Nanobody substitutions against an SCP2 domain-containing protein

The target was an SCP2 domain-containing protein from a Gammaproteobacteria bacterium, possibly a single domain of it. The binder was a 117-residue nanobody, numbered sequentially along its chain.

Target sequence: MDGKQVNKMADQRQAGTSYQLAQEIFVQGLAGDPANREFMGRHNRTIQFEIEGEPPFIVEVRDGRVAMREGVLADPDLGVKANPDVFRQVFRGLMSPGEAWMDDKWWVGGAFSDYVGTSWMMRLIKAGIRSRMQQIW

Starting nanobody: QVQLQESGGGLVEAGGSLRLSCLGSGLVSSLIMMGWFRQAPGKEREFVASINRYVDITNYADSVKGRFTISRDNAKNTVYLQMSSLKPEDTAVYYCAGKEFNQERVWGQGTQVTVSS

Predicted structure:
Amino acid sequence: MDGKQVNKMADQRQAGTSYQLAQEIFVQGLAGDPANREFMGRHNRTIQFEIEGEPPFIVEVRDGRVAMREGVLADPDLGVKANPDVFRQVFRGLMSPGEAWMDDKWWVGGAFSDYVGTSWMMRLIKAGIRSRMQQIW
Amino acid sequence: QVQLQESGGGLVEAGGSLRLSCLGSGLVSSLIMMGWFRQAPGKEREFVASINRYVDITNYADSVKGRFTISRDNAKNTVYLQMSSLKPEDTAVYYCAGKEFNQERVWGQGTQVTVSS
């Protein structure tokens, strides 16, 4: 393993992974704030995240609860593909999910990626960011 | 380094309105959010309202929801708190605050708001 590969892995661990940032937003932020439960409960969906150069992971929203795991689903309801920098900017509240989508900075798709499903997912992400920002004051 | 300066405090009758301003100087772009806290005599400093500097996300304490509005003008490095329907219990020193990721909060010096009955 050359020094470039070792440094990339160390940088990811030091800066945190996209999985860890997603856990912070979906689990600690979104699911950790009771104000989000009604909105979370409007749909039961799986979301496949594929972030360049990182292990893929799944976020499942079901009955107002969130679960996450690494892996790939054969038939996820929704999918997001991004590079790590775009993902970080969105999940740190530096760029809205809608802006990233409108500017083609990340891909959103899947069987339920119509207007309703995509809008729900993006509001879910924003709600998680909102709740987490309130927690870290 | 970021410095915050509040203005707009004063004496107002119950039911009245005031607008607070918070001017940031220095590396204001490093802040992810700005907001307002308040401290009445003998009480702990409590959260009032906050706004993200990049995305349209705001938060309000329940006690001010519907009466106070936070807004921002990034070109002027300024955050505003429009206070309406003021009550004597809103009397406090109001502090502007700023927050970076993984950093301590930055505080202004405070501005007194006094609501007379």

The site comprised the target's Arg92–Ser96 stretch and its C-terminal helix and tail, from Ile129 to Trp137. The nanobody's CDR2 lay against Gly93–Ser96 and the helix, while residues from the CDRs and framework surrounded Trp137. All structures and binding outcomes were computed, and none was measured in the lab. Each design was made from, and compared with, the best one so far, called the reference.

1. Y54H presumably made the binder superior to the starting design, and was kept. In CDR2, histidine rested against the target's Leu94 just as tyrosine had. A smaller, more polar ring was evidently acceptable there, but the contacts did not explain the gain.

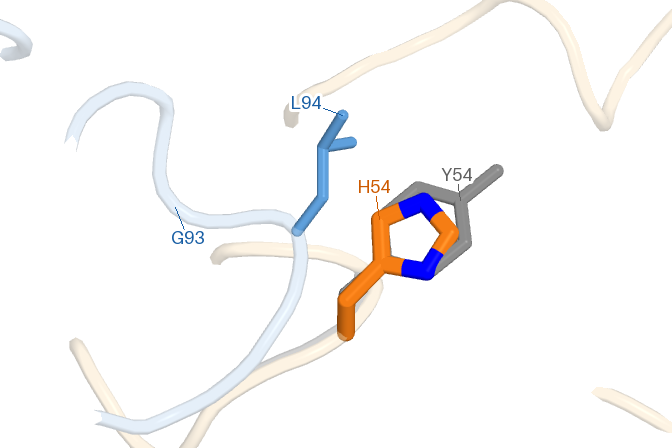
Y54H beside the target's Gly93 and Leu94, with the old side chain gray, the new one orange and target residues blue. Throughout, dashed lines are the polar contacts of just the one model drawn; the text counts only contacts that most of the models share.

2. With N52L in the binder, predicted affinity fell. Asn52 in CDR2 had hydrogen-bonded to the target's Gly93 backbone and touched Met133. Leucine, which has no polar side-chain group, touched Arg130 and Met133 without that bond. The binder's Val55 and Ile57 also lost contacts, suggesting a less snug loop.

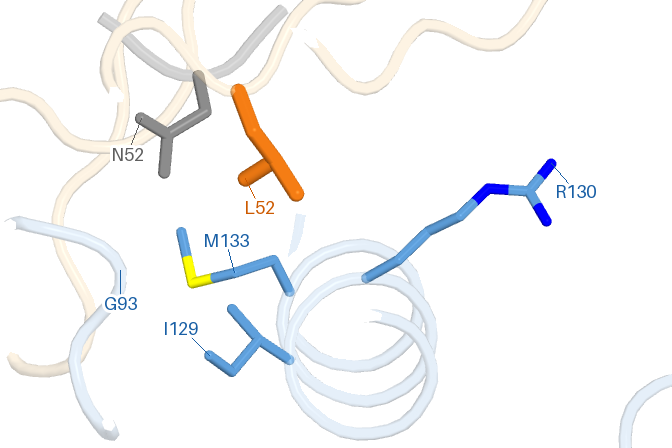
N52L with the target's Gly93, Ile129, Arg130 and Met133.

3. The M33I+N59E+F101Q variant was predicted to associate far less readily than the reference. No reliable complex emerged. Met33 in CDR1 had covered the target's Met133, Ile136 and Trp137, Asn59 in CDR2 had hydrogen-bonded to Arg130 and Gln134, and Phe101 in CDR3 had lain against Arg92. Any of these replacements could have been responsible.

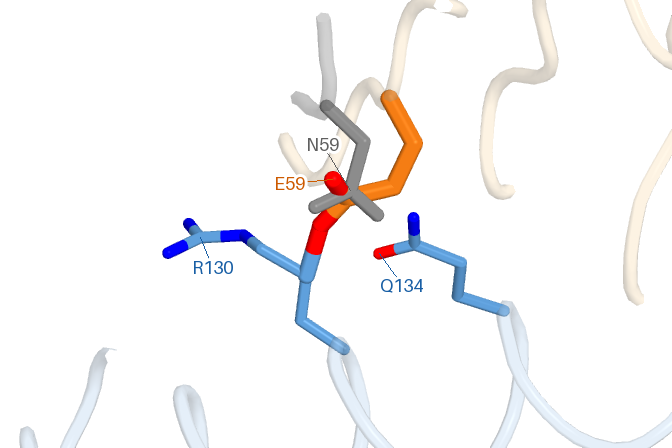
N59E near the target's Arg130 and Gln134.

4. Carrying R105K, the binder was expected to attach much less firmly. Lysine preserved this CDR3 position's positive charge and its contact with the target's Trp137, although the binder's Ala97 lost touch with that tryptophan. So small a change left the size of the drop unexplained.

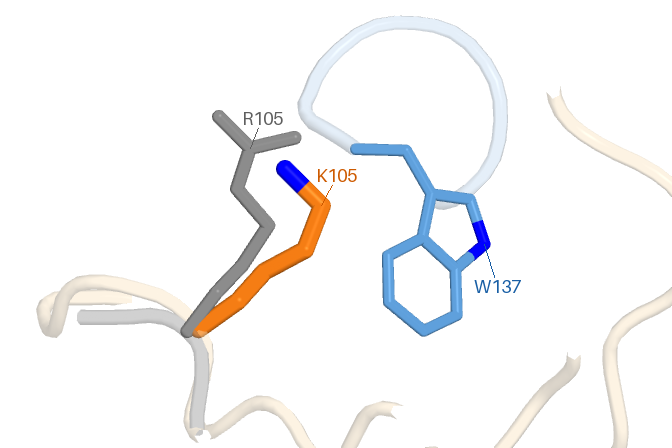
R105K at the target's Trp137, with the old binder laid onto the new pose.

5. The computed effect of N52Y+I57D+N59W on binding was a large reduction. The variant could not be placed with confidence. Bulky rings replaced the CDR2 asparagines that had bonded to the target's Gly93, Arg130 and Gln134, and a carboxylate replaced the isoleucine against Ile129 and Arg130. Crowding and lost nonpolar contact were both plausible causes.

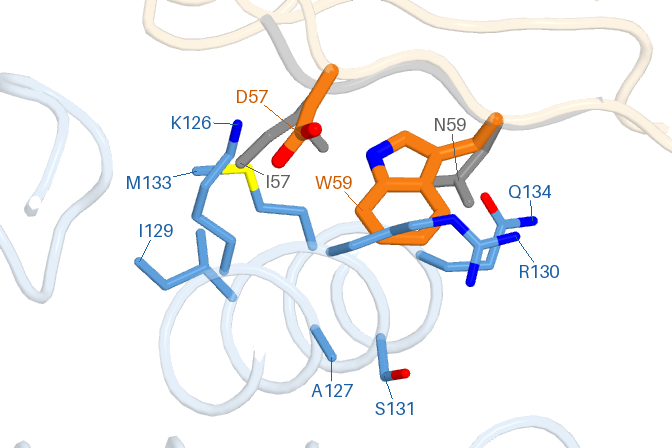
N59W and I57D along the target's Lys126–Gln134 stretch, with the variant laid onto the earlier design's pose.

6. V55T was probably far looser than the reference. Val55 in CDR2 had nestled against the target's Gly93, Met95 and Ser96, whereas the variant had no dependable binding geometry. Threonine has nearly the same shape but trades a methyl for a hydroxyl, so this spot appeared to favor a nonpolar surface.

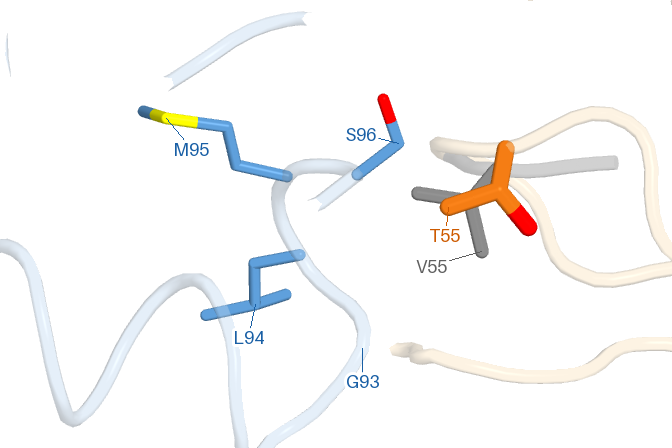
V55T beside the target's Gly93, Leu94, Met95 and Ser96.

7. F101Y presumably made the binder superior to the reference, and joined Y54H. Phenylalanine in CDR3 had touched only the target's Arg92. Tyrosine kept that contact, reached Glu24 and Ile136, and hydrogen-bonded to Glu24 and Arg92. The added hydroxyl seemed well suited to anchoring the ring among charged side chains.

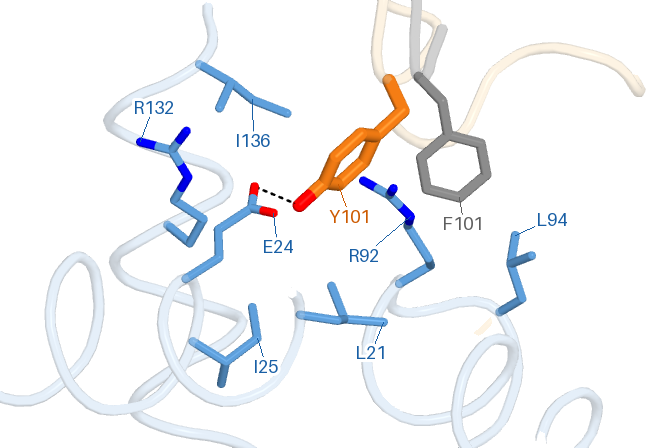
F101Y among the target's Glu24, Arg92 and Ile136.

8. When I57M+N59V+Y101E went into the binder, modelled affinity fell sharply. Met57 extended to the target's Lys126, but Val59 touched Arg130 and Gln134 without asparagine's hydrogen bonds. Glu101 gave up the tyrosine's contacts for a salt bridge to the target's Arg88, which apparently could not offset the combined losses.

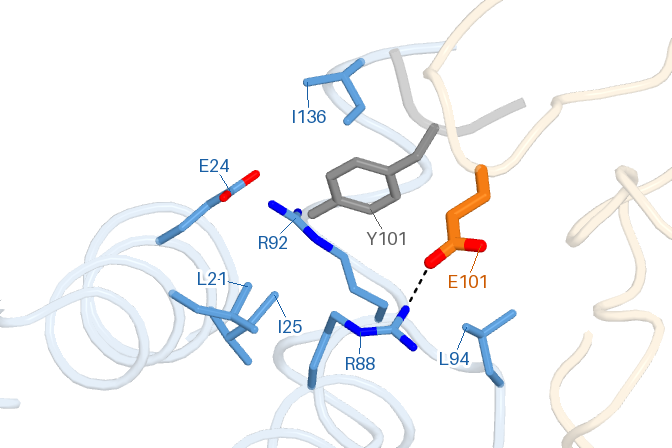
Y101E with the target's Glu24, Arg88, Arg92 and Ile136.

9. The N52L variant, now built with Tyr101 present, was predicted to associate far less readily than the reference. Leucine again kept contact with the target's Met133 but forfeited the Gly93 backbone bond. Tyr101 also lost its bond to Arg92, and the binder's Ile32 and Met33 slipped off Gly93 and Ile136, so the disturbance seemed to spread beyond CDR2.

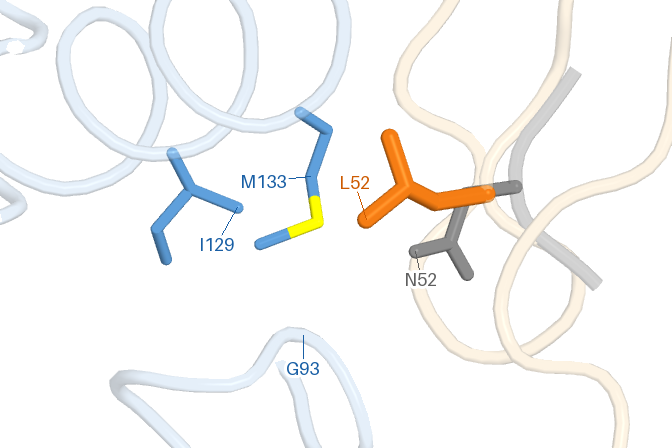
N52L with the target's Gly93, Ile129 and Met133.

10. With S50N+N52Q+R105W, the binder was expected to hold the target much less firmly. Its placement was uncertain. Ser50 in CDR2 and Arg105 had both flanked the target's Trp137, so larger replacements may have crowded it, while the longer Gln52 may have misplaced the amide that had bonded to Gly93.

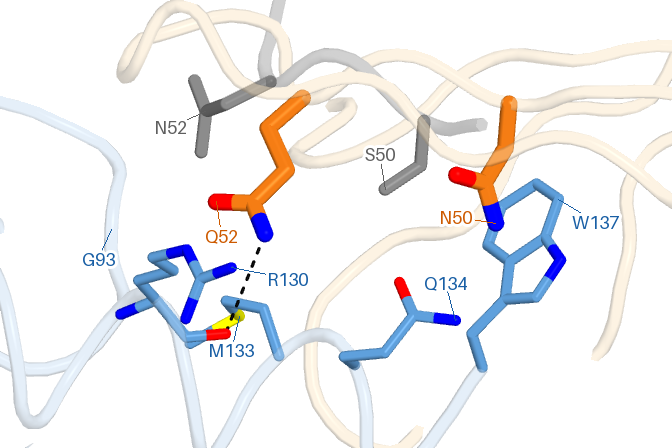
N52Q and S50N near the target's Gly93, Met133, Gln134 and Trp137.

11. Judged against the reference, M33N+S50M+G98W greatly reduced predicted binding. No trustworthy complex was obtained. Asparagine removed Met33's nonpolar cover over the target's Met133, Ile136 and Trp137. Bulk was also added at Ser50 and at Gly98 in CDR3, which had only grazed Trp137, possibly filling the space that tryptophan needed.

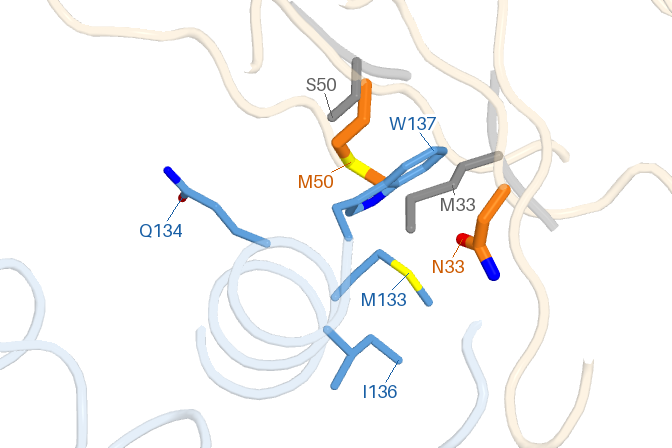
M33N and S50M around the target's Met133, Ile136 and Trp137.

12. I57V+Y101H+R105E came out as probably much looser than the reference. Val57 exchanged the target's Ile129 for Lys126 and Met133, His101 touched only Leu94, and Glu105 hardly reached Trp137. Losing the tyrosine's bonds to Glu24 and Arg92 may have mattered, but the substitutions could not be judged separately.

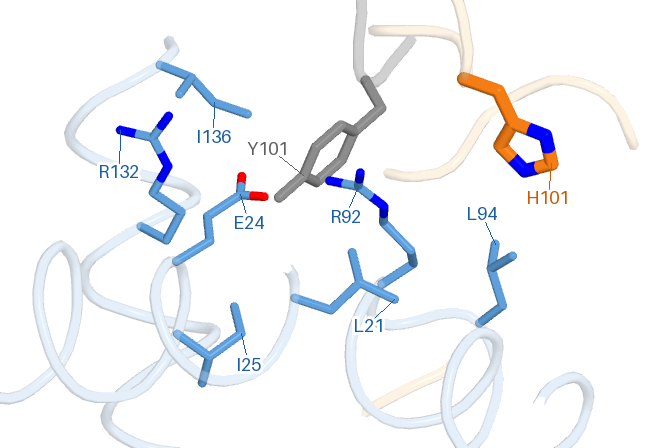
Y101H near the target's Glu24, Arg92 and Leu94.

13. S50K presumably left the binder far inferior to the reference. Lysine retained serine's contact with the target's Trp137 and added Gln134, but the framework's Phe47 lost Gln134 and Asn52 lost its Gly93 bond. Although the binder's Thr58 backbone gained a bond to Arg130, the long, charged side chain seemed to unseat its neighbors.

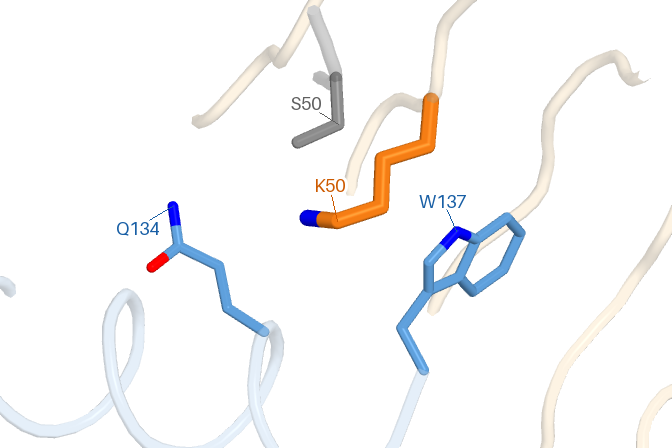
S50K beside the target's Gln134 and Trp137.

14. On adding S50I+T58W+Y101Q, computed affinity dropped steeply. Ile50 reached the target's Met133 as well as Trp137, while Trp58 in CDR2 only brushed Arg130, as threonine had. Gln101 kept contact with Arg92 but none of the tyrosine's hydrogen bonds, and Asn59 lost its bond to the Arg130 backbone. These losses may have outweighed the new contacts.

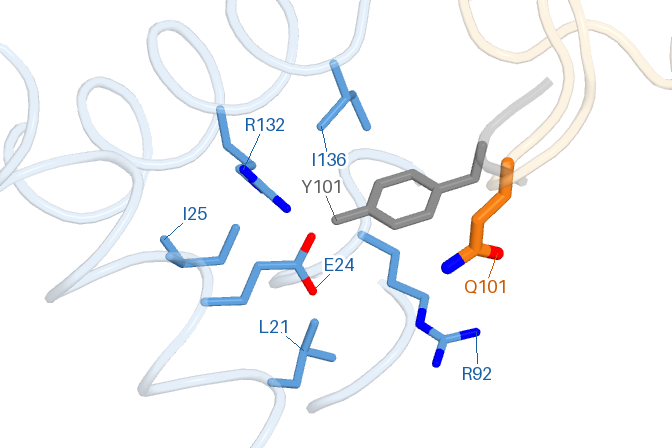
Y101Q with the target's Glu24, Arg92 and Ile136.

15. The I57N+Y101K+R105L variant was modelled as associating far less readily than the reference. It docked differently, with Asn57 hydrogen-bonding to the target's Lys126, Lys101 against Ser113 and Leu105 against Met102. All had left their former partners, suggesting that the original fit was no longer favored.

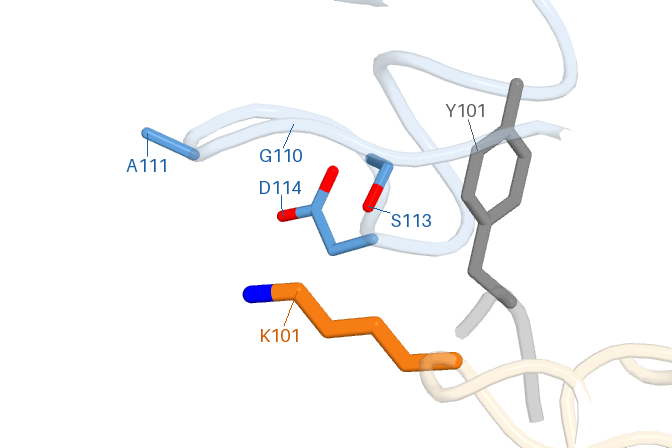
Y101K near the target's Ser113 and Asp114, with the old binder laid onto the new pose.

16. Carrying I32F, the binder was predicted to attach less firmly. Ile32 in CDR1 had bridged the target's Gly93, Leu94 and Met133. Phenylalanine kept Met133 but left the loop for Ile136, which the neighboring Met33 then lost. The ring was probably a poorer shape for this gap.

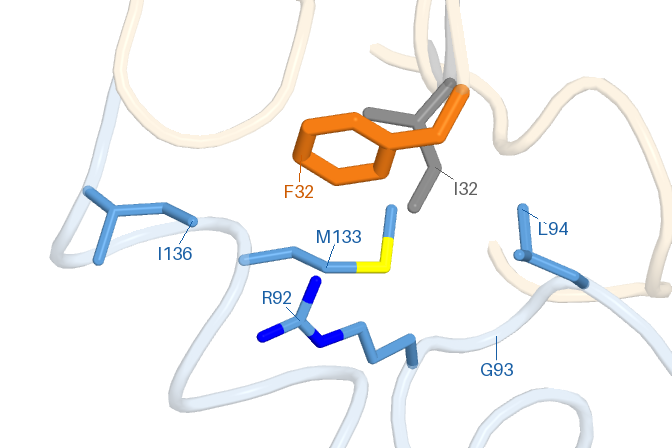
I32F among the target's Gly93, Leu94, Met133 and Ile136.

17. The predicted effect of I57Y was a large reduction in binding. Isoleucine had lain against the target's Ile129 and Arg130, while tyrosine kept only Arg130. The binder's Met33, Asn52 and Val55 lost contacts too. Despite gains at Ser50 and Tyr101, the ring seemed to fit the helix poorly.

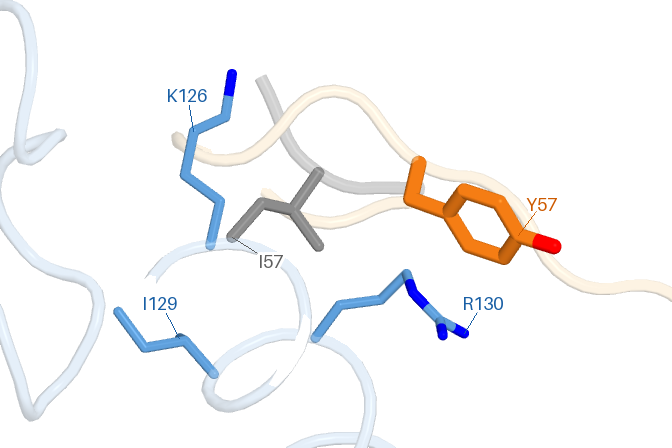
I57Y beside the target's Lys126, Ile129 and Arg130.

18. N52L+Q103D+R105A was probably tighter than the reference, and was kept. Leu52 lacked asparagine's hydrogen bond but touched both Gly93 and Met133 of the target. Ala105 still met Trp137, and position 103 in CDR3 made no lasting contact before or after. The binder's Ile57 gained Lys126 and Tyr101 gained Met133, while Phe47 lost Trp137. Since N52L alone had lowered predicted binding, the gain presumably depended on one or both CDR3 substitutions, though the contacts did not show how.

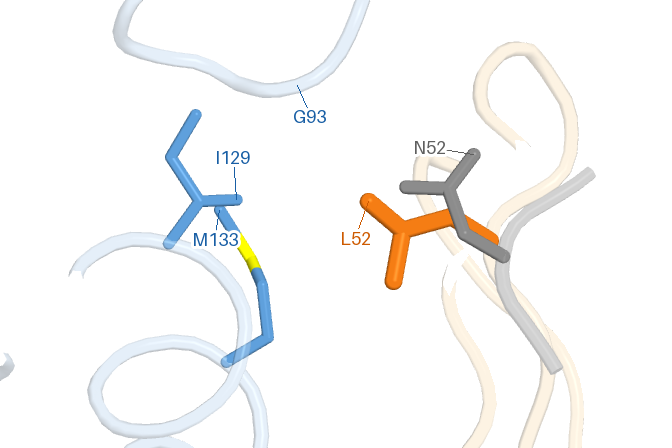
N52L against the target's Gly93, Ile129 and Met133.

The best design overall carried N52L+Y54H+F101Y+Q103D+R105A. It had a confidently modelled interface and was predicted to bind far better than the starting nanobody.

Final nanobody: QVQLQESGGGLVEAGGSLRLSCLGSGLVSSLIMMGWFRQAPGKEREFVASILRHVDITNYADSVKGRFTISRDNAKNTVYLQMSSLKPEDTAVYYCAGKEYNDEAVWGQGTQVTVSS

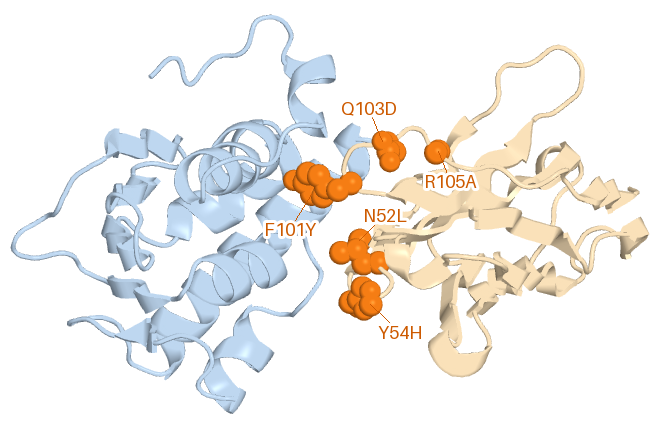
The whole final complex, with the target pale blue, the binder pale orange and side chains that differ from the start as orange spheres.

The predictions favored a close, largely nonpolar fit around the target's Met133, Ile136 and Trp137. The binder's Met33 spanned this patch, and Phe37, Ser50, Ala97, Lys99 and Ala105 surrounded the tryptophan. Every design that enlarged Ser50 fared much worse. Along the target's loop and helix, the preference was for branched aliphatic side chains at binder positions 32, 55 and 57, with histidine at 54 against Leu94.

The favored polar anchors were the binder's Tyr101, bonded to the target's Glu24 and lying against Arg92, and Asn59, bonded to the Arg130 backbone, although Asn59 was only ever replaced in combinations. Position 52 depended on context, with leucine favored only alongside Asp103 and Ala105. The predictions argued against aromatic rings at 32 or 57, threonine at 55, and lysine at 50 or 105.